# Fitting a helical minibinder to a Rap1a/Tai immunity protein

The site on this Thiomonas Rap1a/Tai family immunity protein mixes hydrophobic side chains with polar and charged ones. A binder must cover the former without stranding the latter away from water. Structures here are computed, and every binding outcome is inferred from them, not measured.

Target sequence: MNILQRWRAIGGQKMGSKKLSFLFCITFFFFFFVNKSAQADSHELTTTNMYYTLKNINDLSYSFWQGYVEGVAETSPIYCPPAGNTVGQNVQIVVNWLGSHPKVWIMPPSIAASLALNDAYPCKNK

Starting 64-residue binder: MSKFRKVIDELSKLAADDEDEEDEKKEARALIAKLKELKKEPNDDETNSLIDQLIEFLEAIVAS

Here is the predicted structure of the unmutated complex.
């Protein structure tokens, strides 16, 4: 019997309820997280909501939209900020640009945020 | 990538300009064609995802 076969038997039979419960919790958390994100995108994700929420730091949705903007900033292929750029700077860029470009508010917030960030720090090769 | 930057600049102008509906649709169709050509190039997944989102948005303008 090789060591891998022994470990599979131990894992399957001797794995305590804590370890099995931990794996189930991770799988359930991932499933719940994915479903929740999809619902948020279909119901309240508008550029108008992003703009008005981010103008008011006391808004109950502020931290959601702050994280949304940062997620766009970290994944956008057209945004190249300098070293030391902060989440607060990204929020300020988006709010300021959207305030001066109200026709953009008909765009999905992912596109609108990406364009706003690009205006501040475009990529040299893009 | 100067072609991609030019498309982004044109999209920003389309969003900012006051145009009648037919001129807006004509420009949106032109941008869709340029984006489809750019998608034929070897792009990373993030760039292709952005191109797809832009095309979807522009197609909604054309259909409106």
């Amino acid at each position: 019997m090789n060591i891998l076969q022994r470990w599979r038997a131990i894992g399957g039979q001797k794995m305590g309820s804590k370890k099995l419960s931990f794996l189930f919790c991770i799988t359930f958390f991932f499933f719940f997280f994915v479903n929740k994100s999809a619902q948020a995108d279909s119901h309240e994700l508008t550029t108008t909501n992003m703009y008005y929420t981010l103008k008011n730091i006391n808004d109950l949705s502020y931290s959601f939209w702050q994280g949304y903007v940062e997620g766009v900033a970290e994944t956008s292929p057209i945004y190249c900020p300098p070293a030391g750029n902060t989440v607060g700077q990204n929020v300020q860029i988006v709010v300021n640009w959207l305030g001066s470009h109200p026709k953009v508010w008909i765009m999905p917030p992912s596109i609108a945020a990406s364009l706003a960030l690009n205006d501040a720090y475009p990529c040299k090769n893009k | 990538m100067s072609k991609f930057r030019k498309v982004i600049d044109e999209l920003s102008k389309l969003a900012a300009d006051d145009e009648d509906e037919e001129d807006e649709k004509k420009e949106a169709r032109a941008l869709i064609a340029k984006l489809k050509e750019l998608k034929k190039e070897p792009n990373d997944d993030e760039t292709n995802s952005l191109i797809d989102q832009l095309i979807e948005f522009l197609e909604a303008i054309v259909a409106s």

Each variant mutates the incumbent, the best binder so far, and is compared with it.

## L54I

What does moving a side-chain branch in helix 3 do?

Prediction: Affinity rises in the model, and L54I is kept. Both leucine and isoleucine pack against the target's Ile111, so the gain may reflect a closer fit.

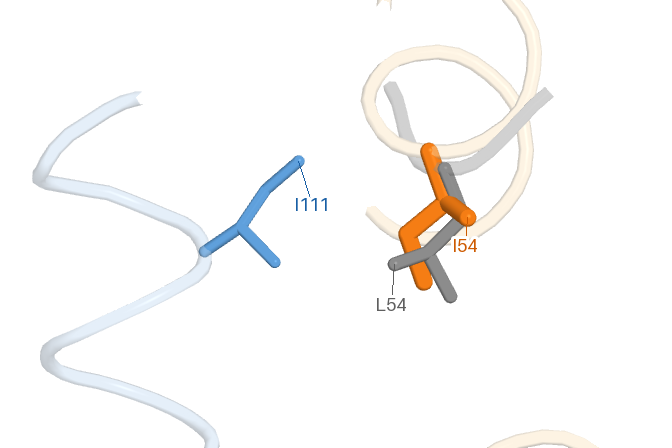
L54I beside Ile111, with the old side chain gray, the new one orange and target residues blue. In every panel, a dashed line is a polar contact in that particular model; only those that persist from model to model count as bonds in the text.

## D17P/E46D

What follows from a loop proline and a shorter acid in helix 3?

Prediction: The variant is far less likely to bind, by the model, which cannot place it confidently. Asp17 grazed the target's Lys103, and Glu46 rested on its Pro77. Either backbone restriction or lost reach could be responsible.

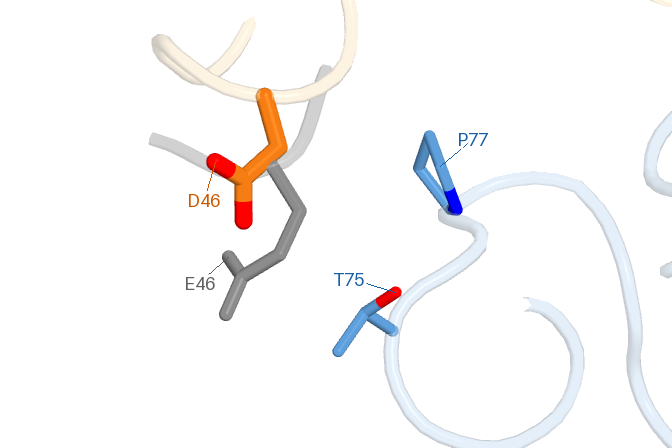
E46D with target Thr75 and Pro77.

## I8L

How does leucine compare with isoleucine in helix 1?

Prediction: It comes out behind. Leu8 keeps the contact with target Ile78 and adds Leu115, so the contacts do not explain the loss.

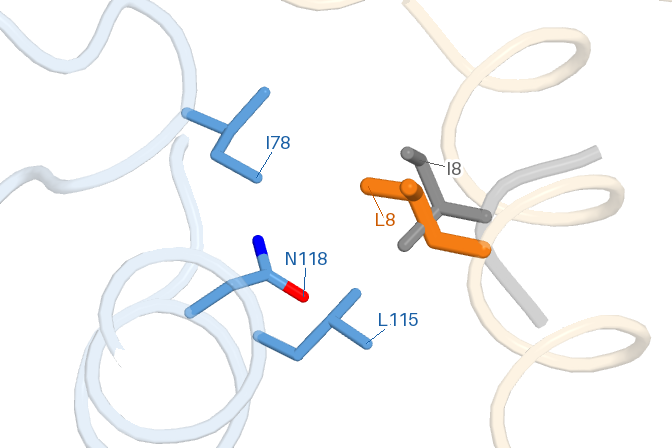
I8L with target Ile78, Leu115 and Asn118.

## I8L/I54F

What if that leucine comes with an aromatic ring in helix 3?

Prediction: Modelled binding is much weaker, with no reliable pose. The original isoleucines met target Ile78 and Ile111. Since I8L alone costs less, Phe54 probably adds a penalty, perhaps through crowding.

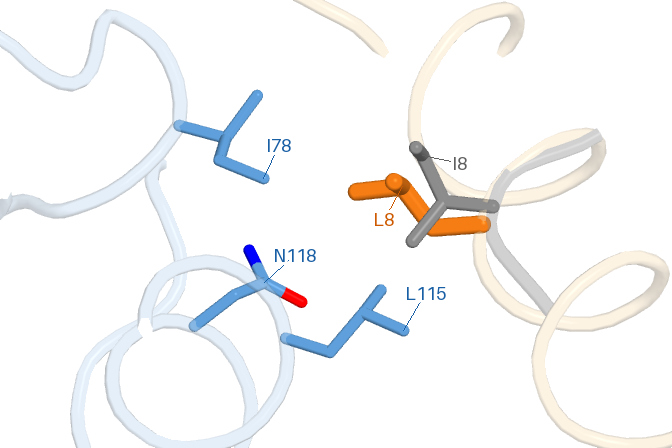
I8L with target Ile78, Leu115 and Asn118.

## D44S/L50I

How do a loop serine and a helix 3 isoleucine fare?

Prediction: They destabilize the modelled complex. Ser44 loses the aspartate's faint contact with target Lys126, while Ile50 keeps Pro77 but trades Ile78 for Ile111. The binder shifts, gaining a salt bridge from Glu24 to target Lys103 but losing helix 1 packing on Val104 and Met107.

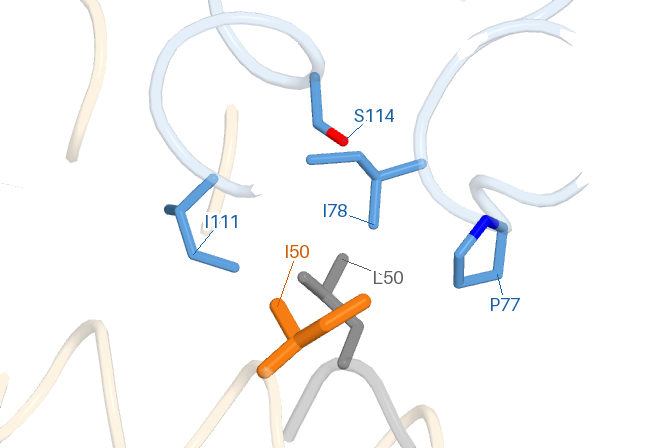
L50I with target Pro77, Ile78, Ile111 and Ser114.

## R5V/E46L

What happens when charges in helices 1 and 3 become hydrocarbons?

Prediction: Computed affinity falls. Arg5 lay against target Pro122, whereas Val5 only brushes Cys123 and Lys126. Leu46 meets target Thr75 instead of Pro77. Either change could account for the decline.

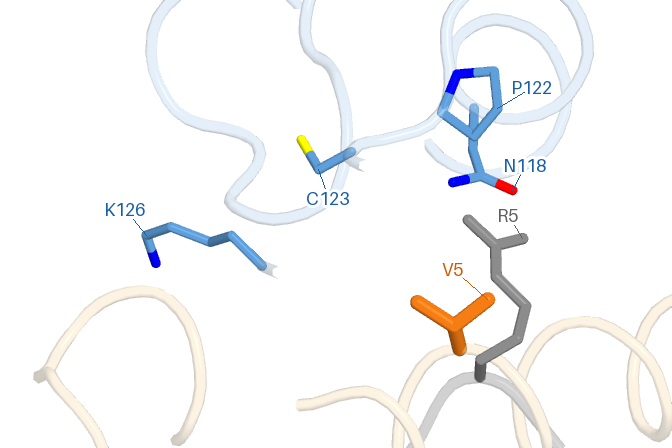
R5V with target Asn118, Pro122, Cys123 and Lys126.

## F57V

What is the effect of valine near the end of helix 3?

Prediction: The variant falls far behind, and its placement is uncertain. Phe57 spanned the target's Ile106, Met107, Pro108 and Ile111, a surface probably too broad for valine.

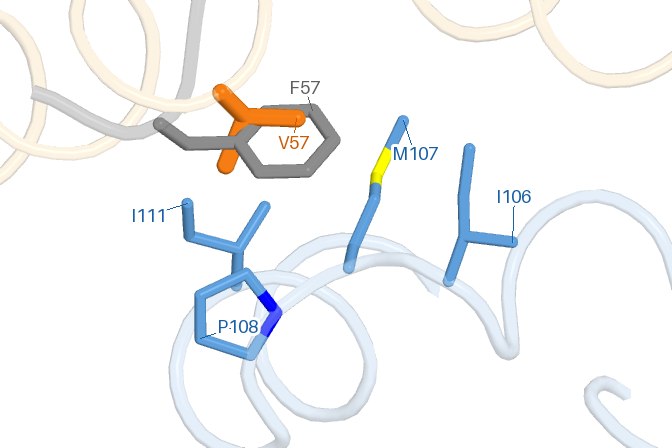
F57V with target Ile106, Met107, Pro108 and Ile111.

## M1I/L50V

How do branched replacements at the N-terminus and in helix 3 perform?

Prediction: Expected affinity drops sharply, and no dependable pose emerges. Met1 packed on target Lys126, and Leu50 on Pro77 and Ile78. Valine may underfill that space, though its effect is not isolated.

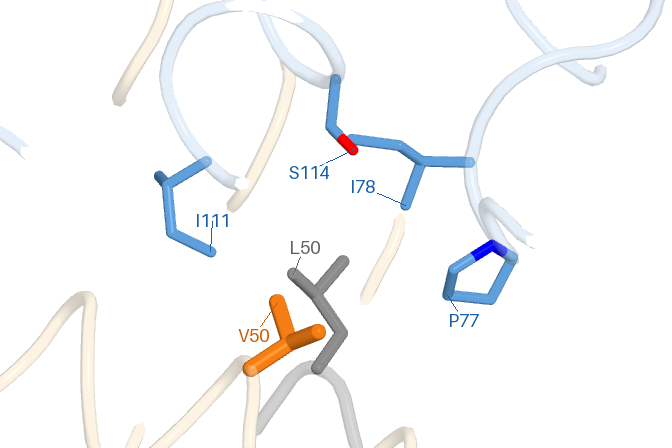
L50V with target Pro77, Ile78, Ile111 and Ser114.

## R5Q

What does a neutral amide do in place of this helix 1 arginine?

Prediction: Modelled binding is much stronger, and R5Q joins the incumbent. Arg5 packed on target Pro122; Gln5 hydrogen-bonds to Asn118, suggesting that its length and polarity suit that partner. The binder's Ser2 also gains a hydrogen bond to the target's Lys126 backbone, although Met1 and Ala15 lose packing.

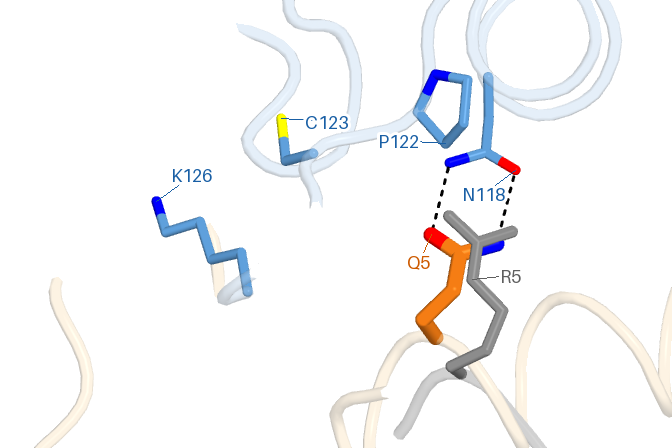
R5Q with target Asn118, Pro122, Cys123 and Lys126.

## S12D/I61D

How does the site respond to aspartates in helices 1 and 3?

Prediction: The model finds binding far less likely. Ser12 skimmed target Trp97 and Leu115, and Ile61 skimmed Ile106. Now Asp12 only grazes His101 and Asp61 has no steady partner. The binder shifts, its Ile8 leaving target Ile78, possibly because charges near hydrophobic surface are costly to desolvate.

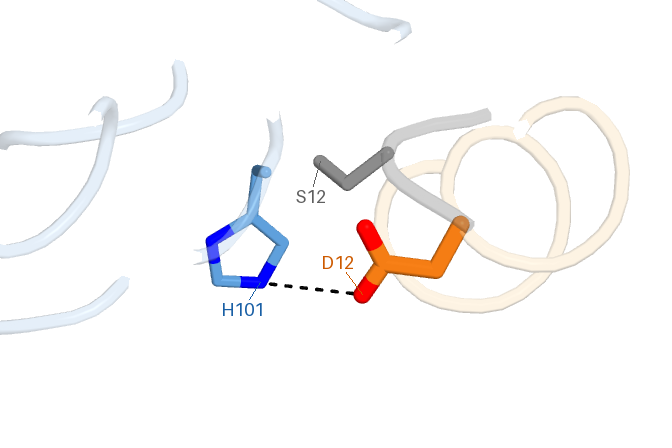
S12D near target His101, with the old binder laid onto the new pose.

## A16G

What does removing a methyl group at the end of helix 1 do?

Prediction: It strongly destabilizes the computed complex. Ala16 lightly touched target His101 and Lys103. Gly16 makes a backbone hydrogen bond to Lys103, but the binder's Asp44 loses its salt bridge to target Lys126. These changes do not clearly explain so large a drop.

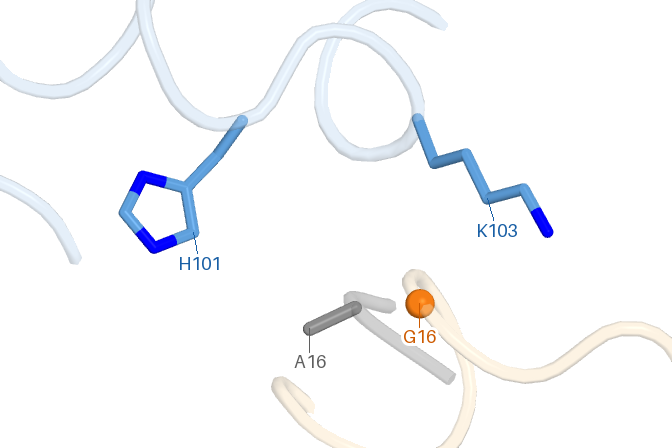
A16G with target His101 and Lys103.

## Q5T/I8Q

What comes of threonine and glutamine a turn apart in helix 1?

Prediction: The variant trails badly and has no trustworthy pose. Threonine may fall short of Gln5's partner, target Asn118, while Gln8 puts a polar group where isoleucine covered Ile78 and Leu115.

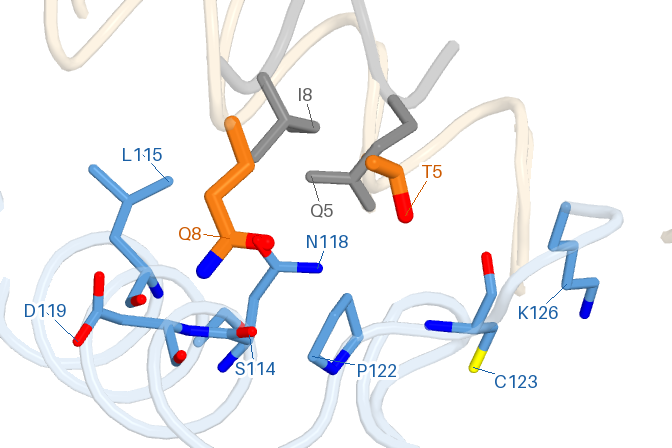
Q5T/I8Q laid onto the earlier design's pose, with target Ser114, Leu115, Asn118, Asp119, Pro122, Cys123 and Lys126.

## S12R/I54V

What if a helix 1 side chain grows while one in helix 3 shrinks?

Prediction: Computed affinity falls steeply. Unlike the small serine, Arg12 packs on target Trp97 and Leu115, hydrogen-bonds to Asn118 and forms a salt bridge with Asp119. Val54 still meets target Ile111, though the binder's Asp44 loses its salt bridge to Lys126. Added contacts evidently guarantee nothing.

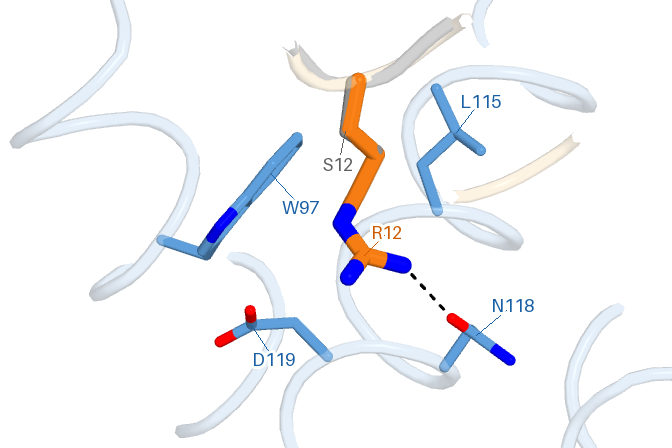
S12R with target Trp97, Leu115, Asn118 and Asp119.

## I8L/Q53N

How does leucine in helix 1 combine with a shorter amide in helix 3?

Prediction: The pair stabilizes the modelled complex, and both are kept. Leu8 holds target Ile78 but leaves Leu115; Asn53 keeps Ile111 but loses the hydrogen bond to Ser110. The binder shifts, bringing its Ser12 into hydrogen bonds with target His101 as its Asp44 parts from Lys126. Leu8 fared poorly earlier, so its value may depend on Asn53 or Gln5.

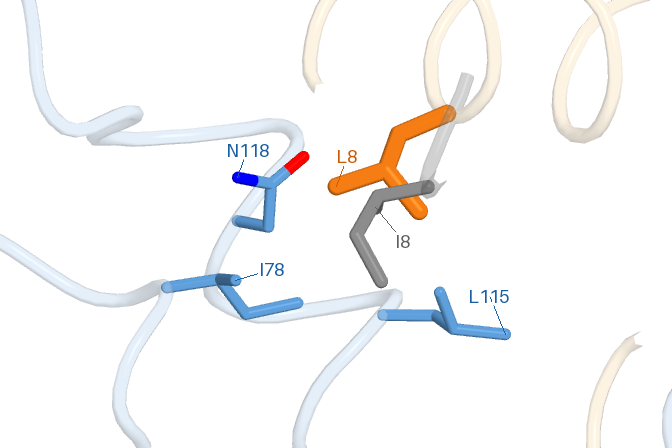
I8L with target Ile78, Leu115 and Asn118.

## A16G

What does this glycine do in the current incumbent?

Prediction: Modelled affinity is about unchanged, and alanine stays. Ala16 packs on target His101, while Gly16 only skims Ser100 and His101. The earlier penalty apparently depends on the surrounding sequence or pose.

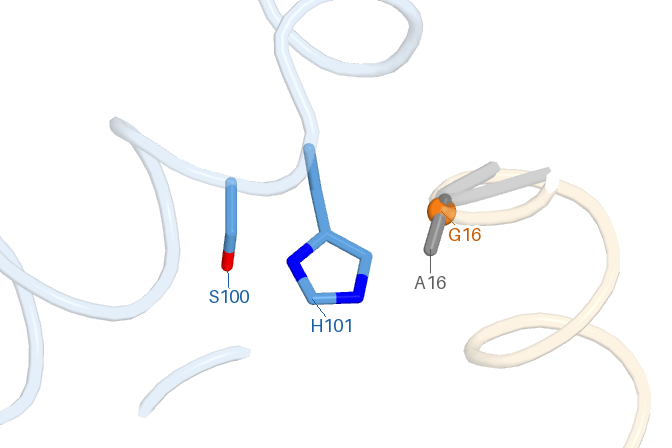
A16G with target Ser100 and His101.

## L11F/L50I

What results from a ring in helix 1 and isoleucine in helix 3?

Prediction: The variant comes out ahead and becomes the incumbent. Leu11 touched target Leu115; Phe11 also covers Val104 and Met107, plausibly filling the patch better. Ile50 keeps target Ile78 and exchanges Ile111 for Pro77, and the binder's Ile54 gains Leu115. Neither mutation can be credited alone.

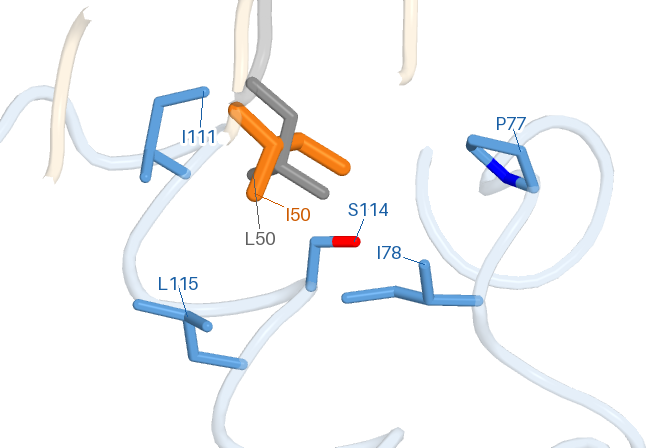
L50I with target Pro77, Ile78, Ile111, Ser114 and Leu115.

## F4E/N53M

What if helix 1 gains an acid and helix 3 a methionine?

Prediction: Binding is expected to be far weaker, and the pose is unresolved. Glu4 replaces a ring that covered target Ile78 with a charge. Met53 may also be too long for the asparagine's place against target Pro108 and Ile111.

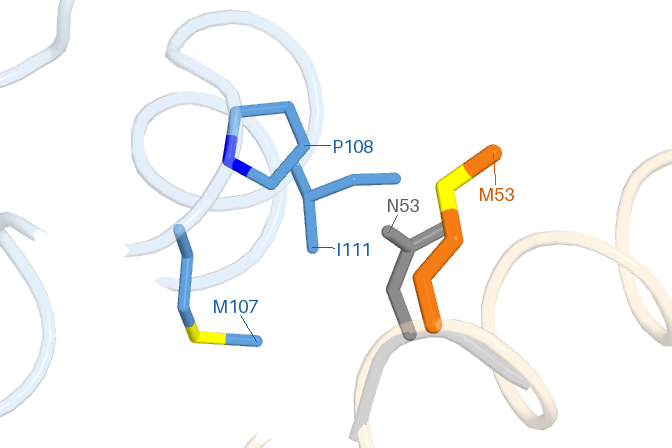
N53M laid onto the earlier design's pose, with target Met107, Pro108 and Ile111.

## D17K/F57L

How do a loop charge reversal and a helix 3 leucine play out?

Prediction: They greatly destabilize the modelled complex, and the binder docks differently. Residue 17's backbone hydrogen bond moves from target Lys103 to Arg8. Phe57 lay on target Lys103, Ile106 and Met107, whereas Leu57 meets Trp7, Pro77 and Ile78. Losing the ring or placing lysine near Lys103 could each disfavor the former pose.

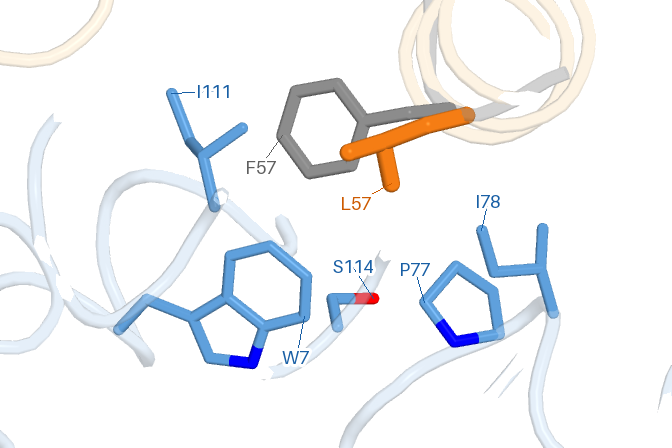
F57L with target Trp7, Pro77, Ile78, Ile111 and Ser114, the old binder laid onto the new pose.

## What this target wants

The best design carries R5Q/I8L/L11F/L50I/Q53N/L54I. Its predicted binding is much stronger than the starting binder's, with a confidently modelled interface.

Final sequence: MSKFQKVLDEFSKLAADDEDEEDEKKEARALIAKLKELKKEPNDDETNSIIDNIIEFLEAIVAS

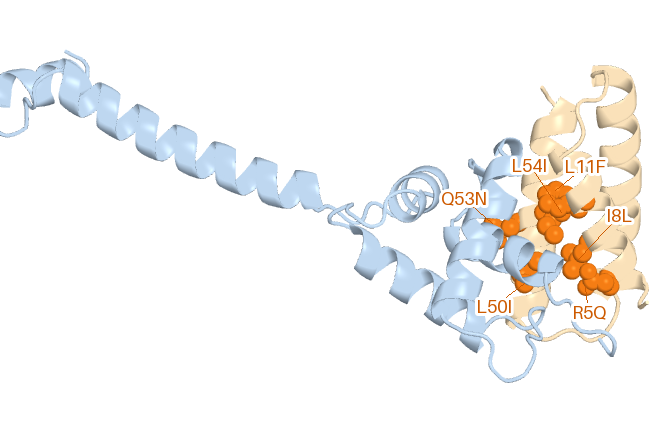
The final complex, with the target pale blue, the binder pale orange and side chains that differ from the start as orange spheres.

The predictions favor a hydrophobic face built from helices 1 and 3. The binder's Phe4, Leu8 and Ile50 cover target Ile78, its Phe11 and Ile54 meet Leu115, and its Phe57 lies on Ile106 and Met107. Positions 4, 11 and 57 suit aromatic rings, while 8, 50 and 54 suit leucine or isoleucine, depending on context.

Around that face, they favor neutral polar residues: Gln5 for target Asn118, Ser12 for Trp97 and His101, and compact Asn53 beside Pro108 and Ile111. The binder's Asp17 backbone and Glu24 side chain engage target Lys103.

They disfavor shrinking Phe57. Variants with valine at 50 or 54, phenylalanine at 54, polar groups at 4 or 8, or charge at 12 also fall far behind, although each of those carries another mutation that may share the blame.